Reading a minibinder interface with a PadR family regulator

The starting design is a 69-residue helical minibinder set against a PadR family transcriptional regulator from Mycoplasmatota, possibly just one domain of it.

Target: MNSQFKKGIIEMCVMAVVSHKDMYGFAVIEQIAREIDVNENTIYPILRRLTTAGYFDTYMEPTGVGAPRKYYRITELGKEKSREYADEWSKFLTGVFKLLGGTQA

Starting design: SSMSEEELRRELERLIKELKELAKRQKDPIIRELGLMAVPVFGVIRNLGVDLERAIRQAREIIRFLKSQ

The binder's second helix lies across a largely nonpolar surface that includes target I9, M12, A16, A86 and W89. Its third helix reaches target F97 and L100, and its first forms a salt bridge from K20 to target E35. All structures and binding changes here come from a computational model, not from measurement. Each mutant carries replacements in the binder and is compared with the parent, the best design so far.

What does P40→I do in the second helix?

Prediction: The mutant ranks level with the parent, which stays. Proline touches target M12 and C13; isoleucine keeps C13 and exchanges M12 for I9, apparently an even trade of nonpolar contacts.

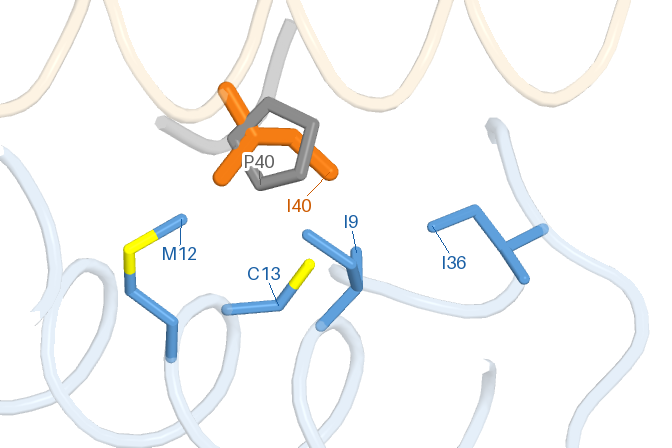
P40→I near target I9, M12 and C13, with the old side chain gray, the new one orange and target residues blue. Each close-up shows one of several predicted models, with close polar atoms joined by dashes; the discussion ignores those that don't recur across predictions.

How does A55→K fare in the third helix?

Prediction: It ranks higher and becomes the parent. Alanine has no lasting contact, whereas lysine forms a salt bridge with target D87 and a hydrogen bond to target S90. Binder R54 gives up its own bridge to D87, while binder F42 and I62 gain packing. Lysine probably helps by serving two polar partners at once.

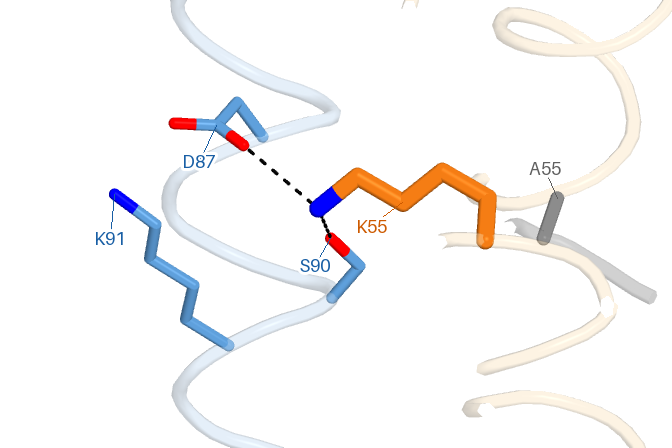
A55→K beside target D87, S90 and K91.

What follows from M37→S in the second helix?

Prediction: This mutant ranks higher and is the new parent. Methionine reaches target M1, I9, W89 and L93, while serine touches only F5 and I9. The shrinking contacts do not explain the gain, though a small residue may let the helix settle more comfortably.

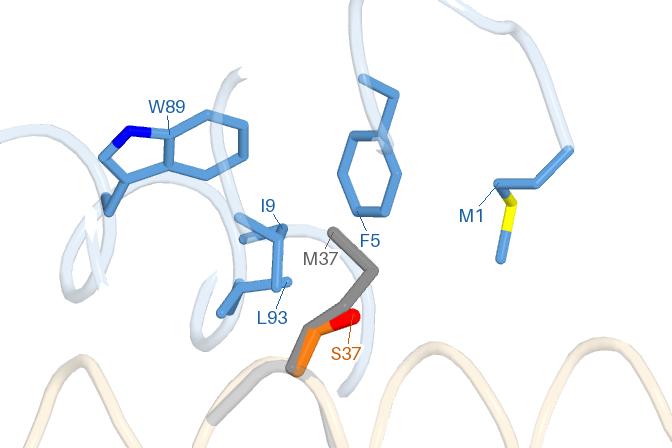
M37→S among target M1, F5, I9, W89 and L93.

What about R46→A + K55→A, in the second and third helices?

Prediction: The pair ranks lower. Position 46 has no steady partner either way. Alanine at 55 gives up the bonds to target D87 and S90, although binder R54 regains D87. Since this reverses an earlier gain, losing lysine is the likely cause, but R46→A may contribute.

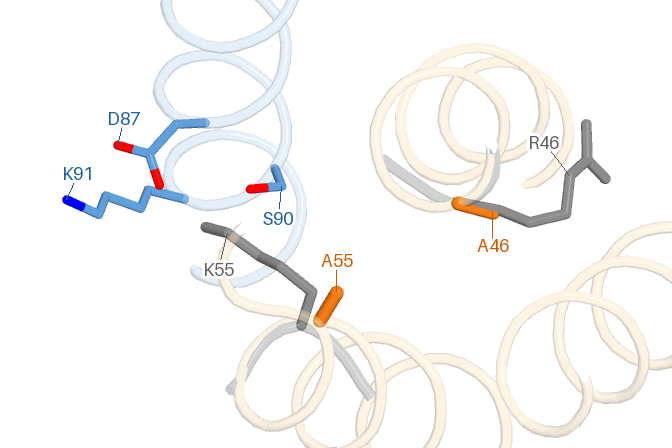
K55→A + R46→A, with target D87, S90 and K91.

How does Q58→L compare, in the third helix?

Prediction: It ranks below the parent. Leucine keeps glutamine's contact with target T94 but cannot hydrogen-bond to target S90, and binder K55 loses its bond to S90 too. That hydroxyl seems to prefer polar neighbors.

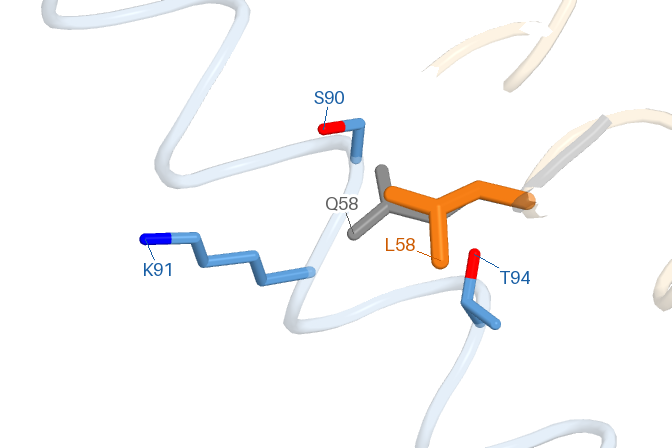
Q58→L near target S90, K91 and T94.

What happens with L66→M, near the end of the third helix?

Prediction: The design ranks lower. Leucine only grazes target F97, and methionine meets it more fully, but binder I62 loses target L93. The new contact may come at the expense of neighboring packing.

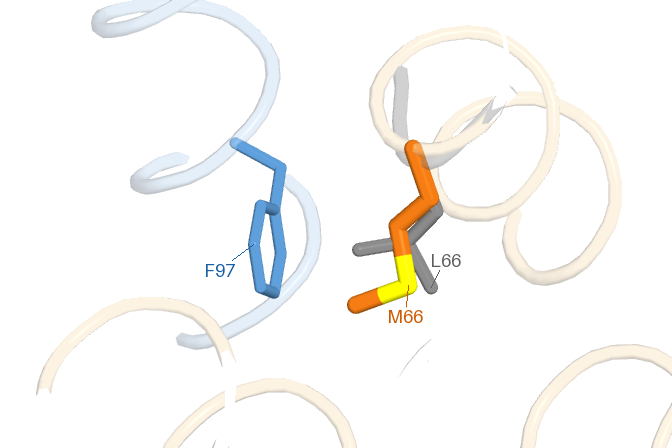
L66→M beside target F97.

Where does P40→L place the design?

Prediction: It ranks far lower. Leucine touches target I9, C13 and I36, while binder S37, V41 and V44 each lose a partner. Isoleucine also gave up target M12 without penalty, so the trouble is more plausibly leucine's shape, which branches farther from the backbone and may displace the helix.

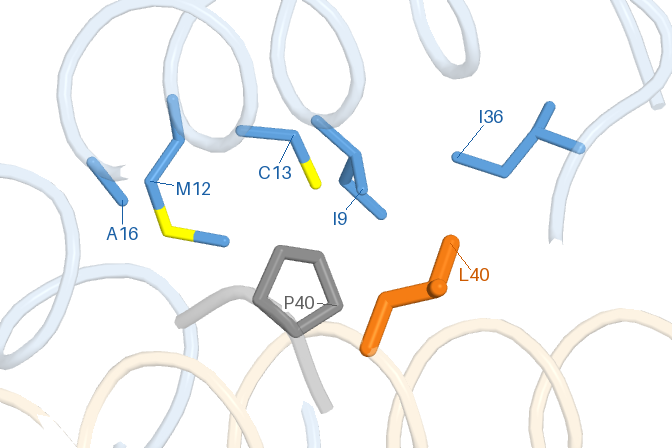
P40→L among target I9, M12, C13, A16 and I36.

What comes of I30→V + V50→I, in the second helix and the following loop?

Prediction: Together they rank far lower, and the model cannot place the binder reliably. In the parent, I30 brushes target M1 and V50 rests against target R83. Both replacements are chemically mild, and these contacts do not reveal which one matters.

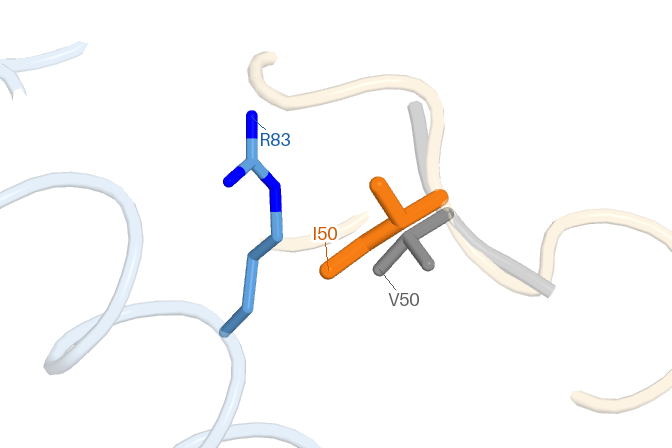
V50→I near target R83, with the mutant overlaid on the parent's pose.

How does E33→V + K55→I turn out?

Prediction: This mutant ranks far below the parent, with no dependable binding arrangement. In the parent, E33 touches target M1 and K55 bonds to target D87 and S90. Isoleucine can make neither bond, and both new residues branch close to the backbone, which helices tend to disfavor. Their effects cannot be separated.

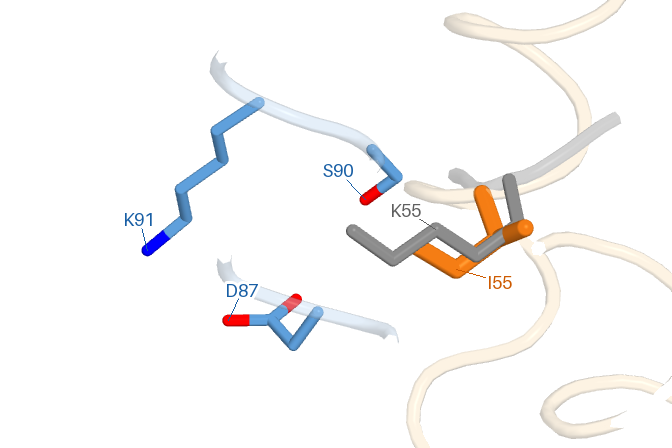
K55→I beside target D87, S90 and K91.

What is the effect of N47→Y, late in the second helix?

Prediction: The result ranks far lower. Asparagine hydrogen-bonds to target S19 and the backbone of target A16, and touches target H20. Tyrosine engages only H20, adding a hydrogen bond there, while binder K55 loses its bond to target S90. The long ring seems unable to replace a compact amide's close fit.

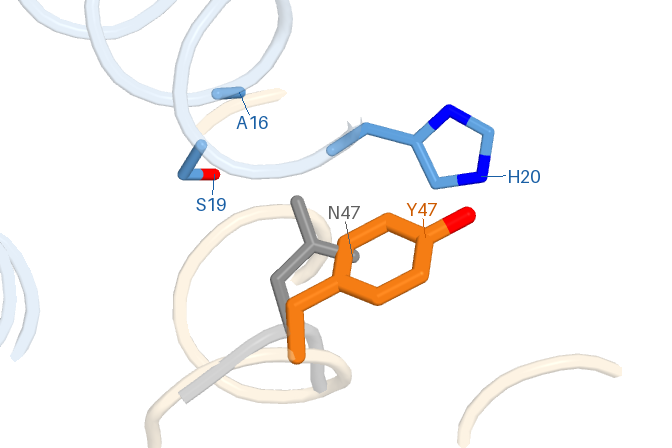
N47→Y near target A16, S19 and H20.

What does the model make of L34→D in the second helix?

Prediction: It ranks far lower, and its position on the target becomes uncertain. Leucine lies against target M1, F5 and F97. A carboxylate among these nonpolar side chains would probably shed water without finding a compensating partner.

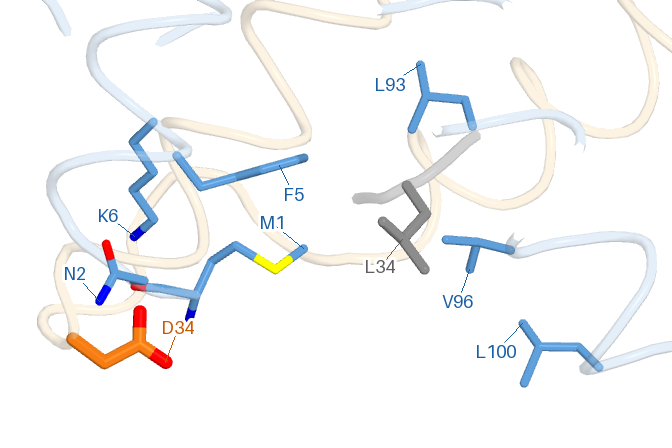
L34→D near target M1, F5, L93 and V96, with the mutant overlaid on the parent's pose.

And E61→Q + S68→I, toward the binder's C terminus?

Prediction: The parent ranks higher than this mutant. Position 61 skims target T94 and K98 in both, and position 68 has no stable contact in either. Removing a negative charge near K98 or exposing isoleucine could be costly, but the contacts leave the cause open.

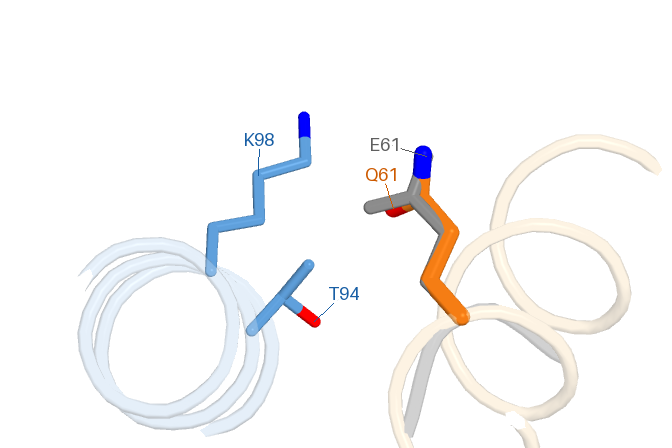
E61→Q beside target T94 and K98.

How does the design respond to L48→R + F65→W?

Prediction: It ranks far lower, with no trustworthy placement. The parent's L48 touches target S19, K79 and R83, so arginine would bring positive charge near two basic residues. F65 fits against target F97, L100 and G101, where tryptophan may be too bulky. Either or both could be responsible.

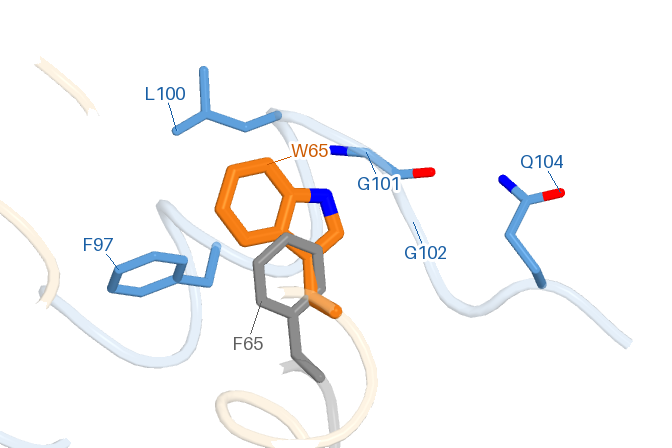
F65→W near target F97, L100 and G101.

What results from V44→L + I45→Q, midway along the second helix?

Prediction: The combination ranks far lower. Valine nestles among target M12, M15, A16, S82 and A86, of which leucine retains only A16. Glutamine keeps isoleucine's contact with target A86 and adds a hydrogen bond to its backbone. The lost packing suggests that leucine fits poorly, although neither replacement is tested alone.

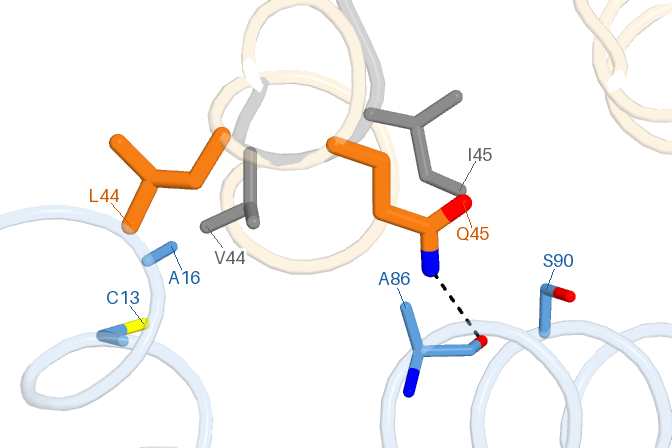
V44→L + I45→Q near target C13, A16, A86 and S90, with the parent overlaid on the mutant's pose.

Where does S37→R land?

Prediction: This one ranks far lower. Serine touches target F5 and I9, and arginine keeps only I9. With serine also outranking methionine, the site appears to favor a small residue, and a charge likely suits its nonpolar surroundings poorly.

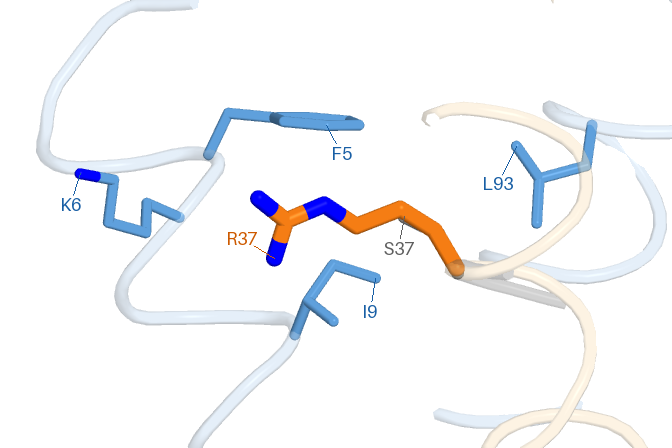
S37→R among target F5, K6, I9 and L93.

What do E33→L + R57→E do, in the second and third helices?

Prediction: The mutant ranks higher and becomes the parent. Leucine keeps glutamate's contact with target M1 and adds target F5, while position 57 has no steady partner before or after. Binder L34, L48 and K55 give up some packing. Better nonpolar coverage of F5 is a plausible reason, but the charge reversal at 57 may share the credit.

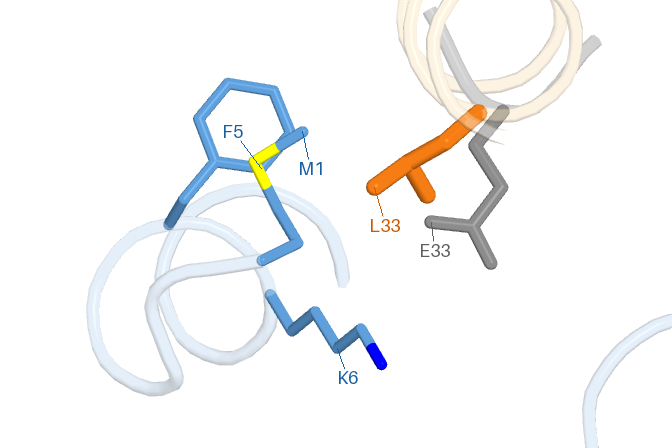
E33→L beside target M1, F5 and K6.

How does L34→M compare?

Prediction: It ranks far lower. In this parent, leucine touches only target F97; methionine adds target F5, L93 and V96, and binder L66 gains F97. These added contacts do not account for the drop. Given the aspartate result too, the site may depend on leucine's shape as well as its nonpolar character.

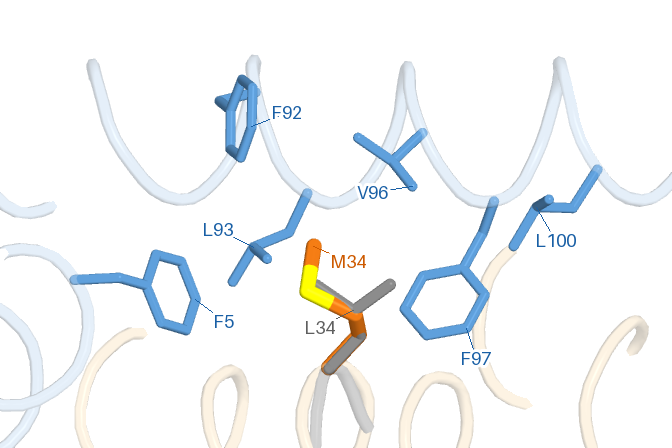
L34→M among target F5, L93, V96 and F97.

The best design overall carries E33→L + M37→S + A55→K + R57→E. It ranks far higher than the start, and its interface is predicted with confidence.

Final design: SSMSEEELRRELERLIKELKELAKRQKDPIIRLLGLSAVPVFGVIRNLGVDLERKIEQAREIIRFLKSQ

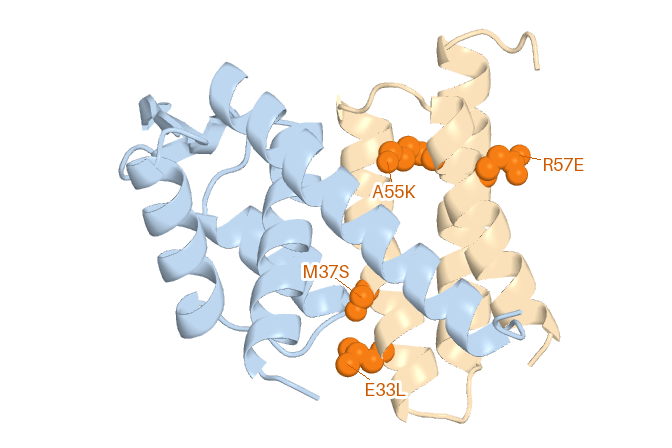
The final complex, with the target pale blue, the binder pale orange and side chains that differ from the start as orange spheres.

For this target, the predictions favor a closely fitted, mostly nonpolar second helix. That means leucine at binder position 34 against target F97, a small serine at 37 by target F5 and I9, and proline or isoleucine at 40 by target C13. With less certainty, because they were changed only in pairs, they favor leucine at 33 by target F5, valine at 44 by target M12 and A16, leucine at 48 by target K79 and phenylalanine at 65 by target F97 and L100.

The favored polar anchors are binder N47 for target S19 and the A16 backbone, binder K55 for target D87 and S90, and binder Q58 for target S90. The predictions argue against long or charged side chains at 37, aspartate or methionine at 34, leucine at 40, methionine at 66, and trading the polar anchors for aromatic or nonpolar residues. Extra contacts alone do not ensure stronger predicted binding.